# Fitting a minibinder to the small subunit of molybdopterin converting factor

The target is the small subunit of molybdopterin converting factor from Anoxynatronum, or possibly one domain of it. Its binding site combines hydrophobic strand residues, a short stretch of helix, and loops bearing glycines and basic side chains.

Target sequence: MLIHVILAGPLSRYGNGCRELSVEGEKGWQVADLISHLKIPEMSYSFVSIGGRKVEEHRPLSEGVVVTVFPPVSGG

Starting minibinder, 83 residues: QFFSEDMTLKEMKAEAKILAKELEDSGFKLSEEERDDVLKRAEEYSYIILKKYNEEEDEANAEIGNDALVIVTDLEWEIEKSQ

Predicted starting complex, target first:
């Protein structure tokens, strides 16, 4: 299952400096599985979007999905 | 002053691109005051975009909002790295 990932801002470090990457996921993966695979700490991101919508970590992933990961807002 | 709530997500994406381009062309050579101002603008952009994004029912417009938010998020990161 091919997953397209966009890592916003400082999160590109989890793509080895690449903002956009493709991840070969397993059938049955949820958003949380993708985050774990990319080794993104829970404190390093704020939310994830699919289809321009914020989604929860248990959201099932499908073939060809585009997943965007956003960092916490810089508030201080 | 920066974005207004009357702007469409398409207009907001276009303005975010223009701001990013202008700062890139300047080489991110900002005074401390200019840097603080741009970061405040970027935070306000993110908030307004996210609000409209969460209210948007049309999928194509929601994706435009997602793109705009990525642009502003990347801009904030570039400014922070240039310190």
């Amino acid at each position: 299952m091919l997953i397209h990932v966009i890592l916003a801002g400082p999160l590109s470090r989890y793509g080895n400096g690449c903002r956009e990457l493709s991840v070969e996921g397993e059938k049955g993966w949820q958003v949380a599985d993708l985050i774990s695979h990319l080794k993104i700490p829970e404190m390093s991101y704020s939310f994830v979007s699919i289809g321009g919508r914020k989604v929860e970590e248990h959201r099932p992933l499908s073939e060809g999905v585009v997943v965007t990961v956003f960092p916490p807002v810089s508030g201080g | 002053q920066f974005f207004s709530e009357d702007m469409t997500l398409k207009e907001m994406k276009a303005e975010a691109k223009i701001l990013a381009k202008e700062l890139e062309d300047s080489g991110f050579k900002l005074s401390e005051e200019e840097r603080d101002d741009v970061l405040k603008r970027a935070e306000e952009y993110s908030y307004i975009i996210l609000k409209k994004y969460n209210e948007e029912e049309d999928e194509a417009n929601a994706e435009i909002g997602n793109d705009a938010l990525v642009i502003v998020t990347d801009l904030e990161w570039e400014i922070e790295k240039s310190q």

Binder helix 3 lies across target I6, A8 and F70, while the end of helix 2 and the following loop meet target G52 and R53.

Each mutant is made from, and compared with, the best design so far, called the template. All structures and outcomes, whether gains, losses or ties, are computed rather than measured.

## 1. D58A+D74R

Binder loop residue D58 only grazes target R53. D74, on helix 3, hydrogen-bonds to the target's G9 backbone and forms a salt bridge with its R19.

The calculation strongly disfavors this mutant and finds no reliable pose. Placing a positive charge beside target R19 is a plausible cause, although the two swaps are not tested separately.

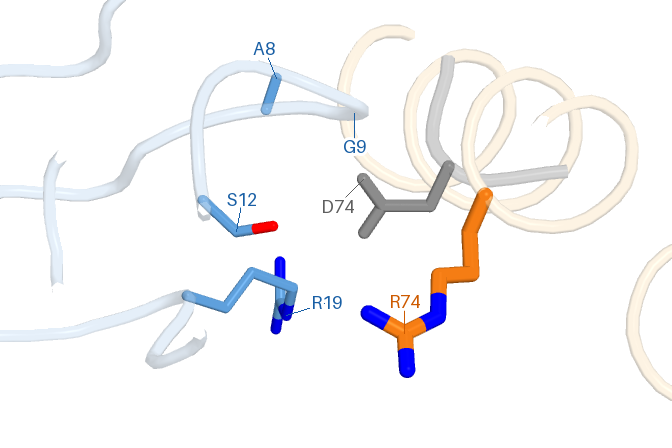
D74R is overlaid on the template's pose near target G9 and R19, with the old side chain gray, the new one orange and target residues blue. Here and below, any dashes link polar atoms that lie close in one sampled model; the text counts only contacts that most of the models share.

## 2. E43R+A62R

E43, on binder helix 2, brushes the target's tail at V73, S74 and G75. Binder A62 rests against target G52.

The mutant ranks about level, so the template stays. R43 finds no steady partner. R62 hydrogen-bonds to the target's G52 backbone but sits near the like charge of its R53, and binder Y53 loses a bond to that arginine's backbone. Gains and costs may cancel.

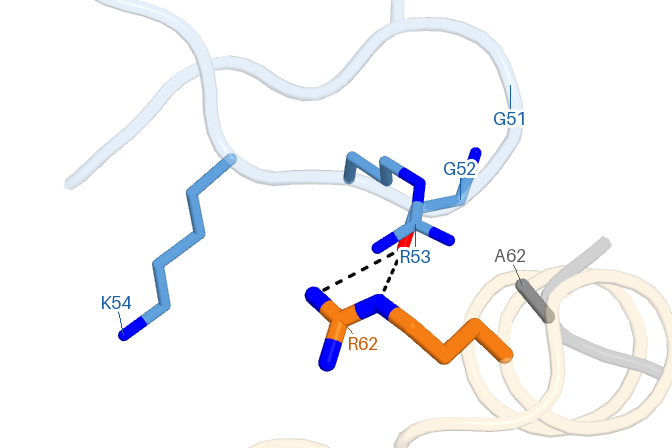
A62R is shown with target G51, G52, R53 and K54.

## 3. Y53F+E63D

Binder Y53 lies against target G52 and R53 and hydrogen-bonds to their backbone. Binder E63 scarcely reaches target G51 and G52.

The ranking is essentially unchanged, and neither swap is kept. F53 retains the packing without the hydrogen bonds, while D63 stays peripheral. This suggests that the tyrosine hydroxyl is dispensable here.

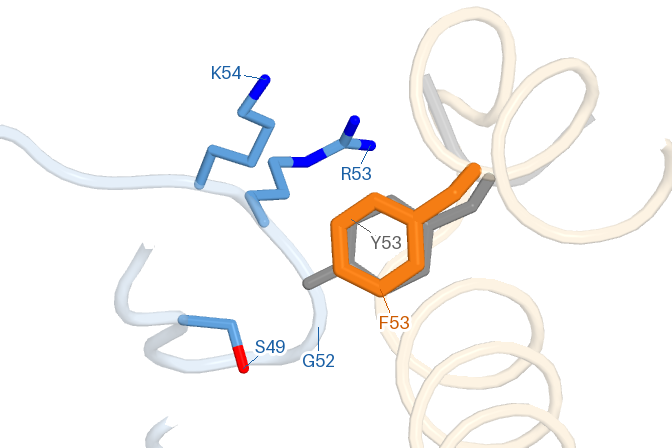
Y53F appears beside target S49, G52, R53 and K54.

## 4. E56Q+D74P+E80D

The backbone of binder loop residue E56 hydrogen-bonds to target R53. On helix 3, D74 engages target G9 and R19, and E80 bonds to target S74.

The modelled interface deteriorates sharply, leaving no dependable pose. Proline removes the acid and lacks the amide hydrogen that a helix needs, so it could distort helix 3. The other swaps may contribute.

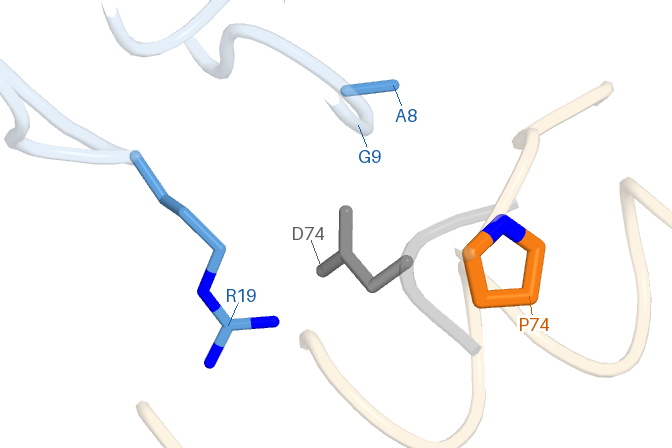
D74P is shown near target A8, G9 and R19.

## 5. E56G+E63I+D74Y

These swaps replace E56, whose backbone bonds to target R53; E63, at the fringe of target G51 and G52; and D74, the partner of target G9 and R19.

This mutant ranks far lower and cannot be placed reliably. Tyrosine may be too bulky for the aspartate's niche, and glycine may loosen the binder's loop.

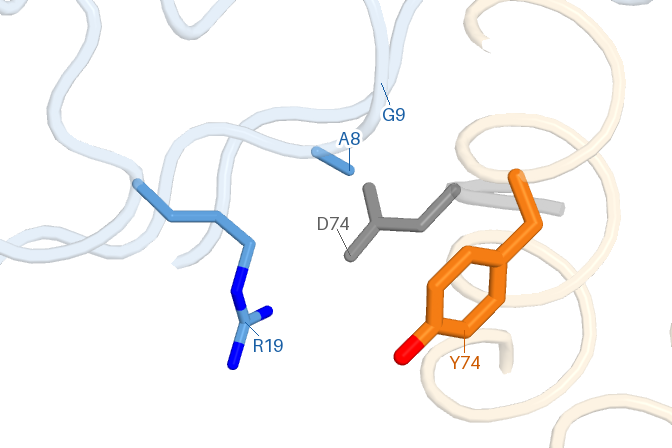
D74Y is laid onto the template's pose beside target A8, G9 and R19.

## 6. T73V+D74T+W77L

All three positions lie on binder helix 3. T73 touches target A8 and P71, D74 bonds to target G9 and R19, and W77 covers target G9 and P10.

The combination is heavily disfavored, and its docking is uncertain. Adjacent β-branched residues suit a helix poorly, and losing both the acid and the large ring may leave too little to hold this end in place.

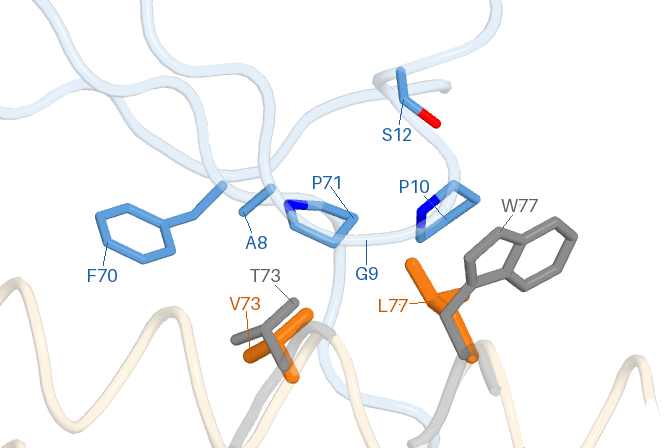
T73V+W77L is superimposed on the template's pose near target A8, G9, P10 and P71.

## 7. E56Y+E59Y+A62Y

E56 bonds through its backbone to target R53. Early in helix 3, E59 skims target G51 and A62 sits against target G52.

The mutant ranks much lower, with no trustworthy pose. Three aromatic rings may crowd this target loop, while removing two acids may weaken the predicted attraction to its basic residues.

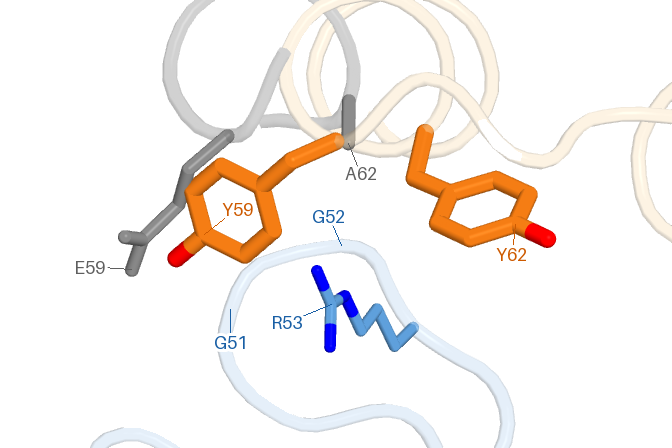
E59Y+A62Y is shown with target G51, G52 and R53.

## 8. A62Q+T73L+W77L

Along helix 3, A62 contacts target G52, T73 meets target A8 and P71, and W77 lies over target G9 and P10.

The modelled interface deteriorates, so the starting design remains the template. Q62 now touches target R53, L73 keeps target P71 but loses A8, and L77 retains the tryptophan's partners. Helix 2 gains packing on target F47, K54 and V73, but binder Y53 and E56 lose contacts with target R53, and N66 loses its bond to target T68. The losses may outweigh the gains.

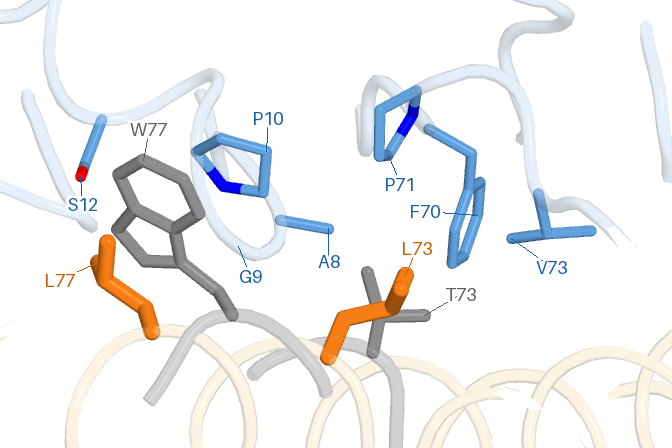
T73L+W77L appears with target A8, G9, P10 and P71.

## 9. W77D+E78D

Binder W77 rests on target G9 and P10, whereas its neighbor E78 has no steady target contact.

The calculation strongly favors this mutant, which becomes the template. D77 still lies against target G9 and P10, and both new aspartates form salt bridges with target R19. With D74, they make an acidic cluster that probably complements the arginine's positive charge, though neither swap can be credited alone.

Elsewhere, binder Y53 shifts its packing from target R53 to F47 and K54. Binder N54 gains a hydrogen bond to target K54, and N66 loses one to target T68.

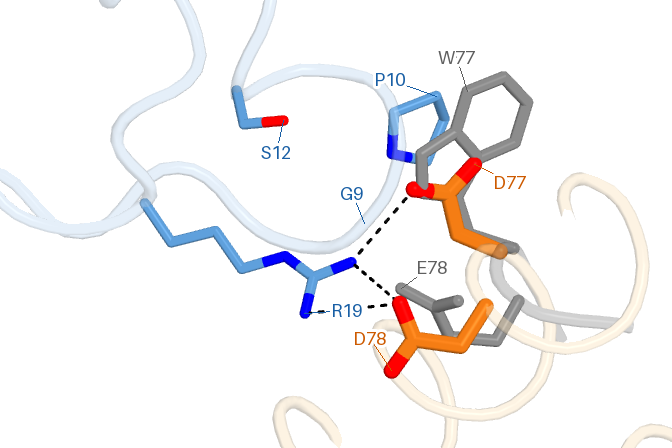
W77D+E78D is shown beside target G9, P10, S12 and R19.

## 10. N54R+E57I

N54, on binder helix 2, hydrogen-bonds to target K54. The backbone of loop residue E57 bonds to target R53.

This mutant falls far below the template and has no reliable pose. Adding an arginine and removing an acid beside two basic target residues may create repulsion.

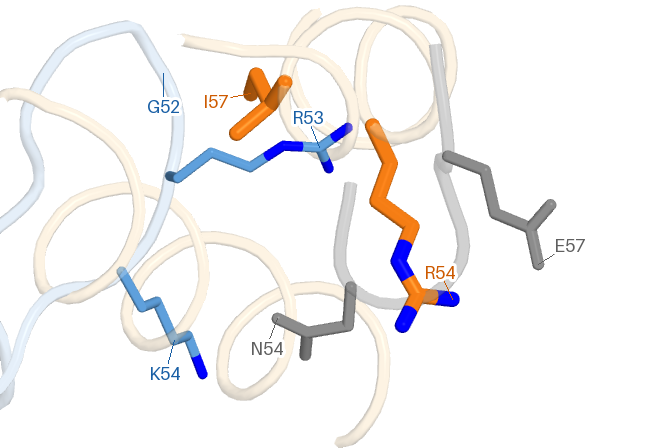
N54R+E57I is overlaid on the template's pose near target G52, R53 and K54.

## 11. E5P+E55A+E57D

Binder E5 and E55 make no consistent target contact, while E57 supplies a backbone bond to target R53.

The calculation strongly disfavors the mutant and cannot place it with confidence. The contacts do not explain this, since aspartate keeps both the charge and the backbone groups. A change in loop shape is one possibility.

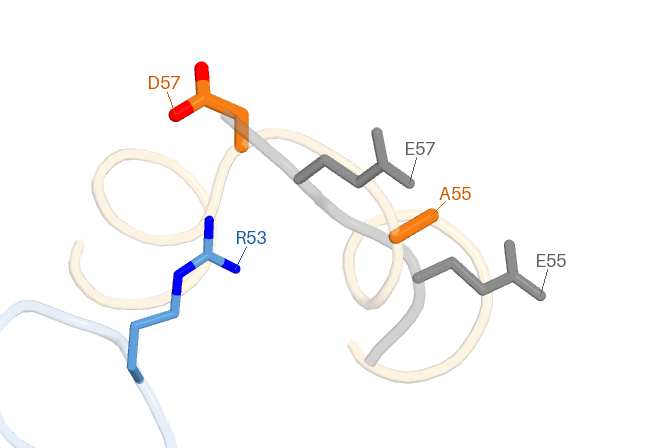
E55A+E57D is laid onto the template's pose beside target R53.

## 12. E5P+E63R+E80R

In the current template, binder E63 lies against target G51. Neither E5, in an early loop, nor E80 has a steady target partner.

The mutant ranks higher, and all three swaps are carried forward. R63 keeps the contact with target G51, R80 hydrogen-bonds to target S74, and P5 stays off the interface. Arginine's long reach may help at the target's tail, but the individual contributions are unresolved.

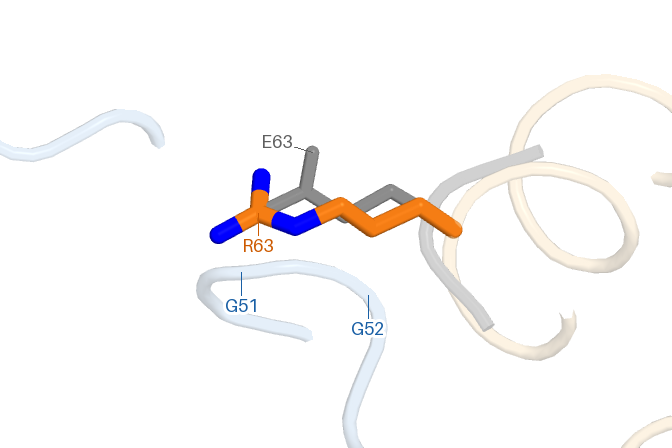
E63R is shown with target G51 and G52.

## 13. K40A+A62L+D74N

K40, on binder helix 2, has no steady target contact, and A62 now touches target R53. D74 bonds to the target's G9 backbone and pairs with its R19.

The result is roughly a tie, and the template is retained. N74 loses the salt bridge but keeps the hydrogen bond and the packing, perhaps sufficient with D77 and D78 nearby. A40 stays clear of the target, L62 makes only marginal contact, and binder E56 and E57 lose their backbone bonds to target R53.

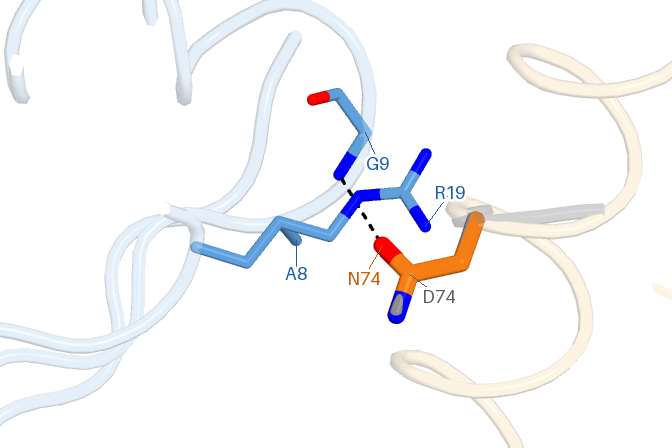
D74N appears beside target A8, G9 and R19.

## 14. E43V+T73H

Binder E43 lightly brushes target S74, G75 and G76, while T73 sits against target A8 and P71.

The modelled interface improves, making this mutant the template. V43 rests on target S74, and H73 adds target V73 to the threonine's partners. Binder V70 also gains contact with target I6, and E76 hydrogen-bonds to target S74. Together, a compact nonpolar side chain and a broader ring may fit the target's tail more closely.

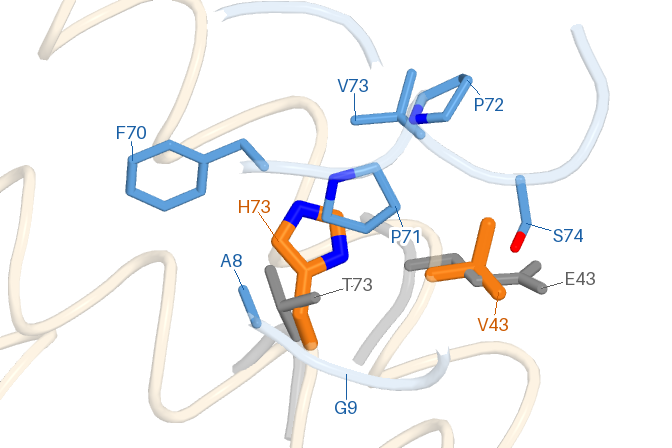
E43V+T73H is shown with target A8, P71, V73 and S74.

## 15. D6E+D37E+D74N

Binder D6, in a loop, and D37, on helix 2, lack steady target contacts. D74 bonds to target G9 and holds target R19 through packing, a backbone hydrogen bond and a salt bridge.

The mutant ranks far lower, without a dependable pose. Because D74N is tolerated in mutant 13, losing the charge is not a complete explanation. The newer template may rely more on D74, or the accompanying swaps may matter.

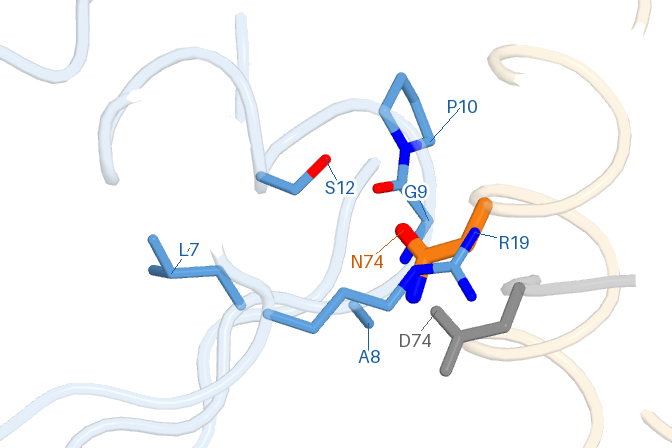
D74N is superimposed on the template's pose near target A8, G9 and R19.

## 16. E56D+L69W

The backbone of binder E56 bonds to target R53. L69, midway along helix 3, nestles against target F47 and F70.

The modelled interface deteriorates severely, and no reliable pose emerges. Tryptophan may be too large to sit against the two phenylalanines, although the loop swap could also be responsible.

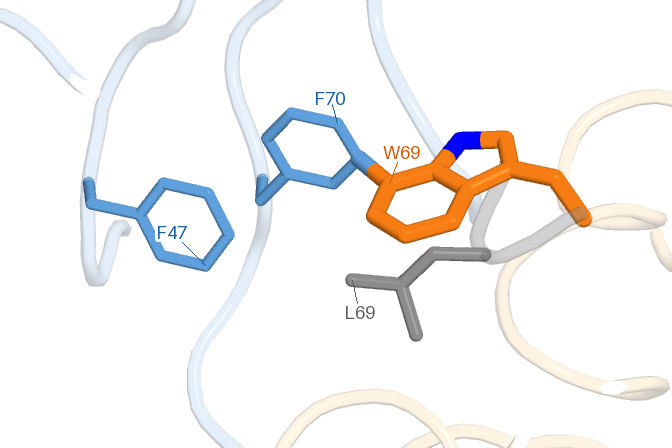
L69W is shown with target F47 and F70.

## The resulting design

The best design is mutant 14, which carries E5P+E43V+E63R+T73H+W77D+E78D+E80R. It ranks far above the start, and its interface is predicted with confidence.

Final sequence: QFFSPDMTLKEMKAEAKILAKELEDSGFKLSEEERDDVLKRAVEYSYIILKKYNEEEDEANARIGNDALVIVHDLEDDIRKSQ

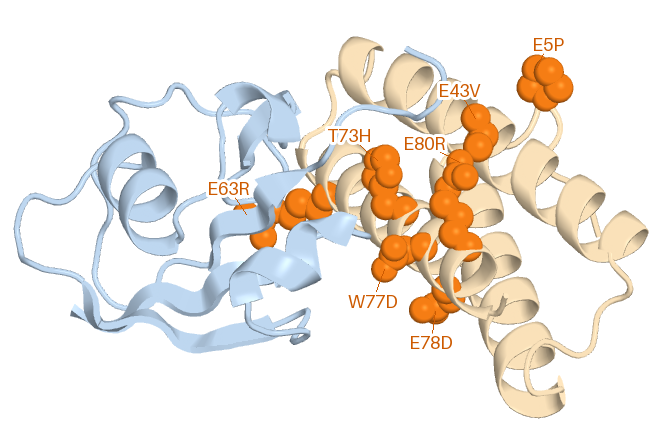
The final complex shows the target in pale blue and the binder in pale orange, with side chains that differ from the start as orange spheres.

## What this target asks of a binder

The predictions favor short acidic side chains at binder positions 74, 77 and 78, gathered around target R19. Beside them, medium-sized aliphatic residues, L50, L69 and V70, cover the target's hydrophobic patch of I6, F47 and F70, while binder N66 hydrogen-bonds to target S49.

At the target's tail, the favored design packs V43, Y47 and H73 and adds hydrogen bonds from Y47 and E76. Along the target's G51 to K54 loop, it places an aromatic ring at position 53, a neutral amide at 54, the backbones of E56 and E57, and the side chains of A62 and R63.

The calculations argue against positive, bulky or helix-disrupting residues at binder position 74, where even asparagine is risky. They also caution against tryptophan at 69, added positive charge at 54, and changes to E56 or E57, which appear only in strongly disfavored mutants. Because every mutant combines swaps, these preferences for individual positions remain inferences.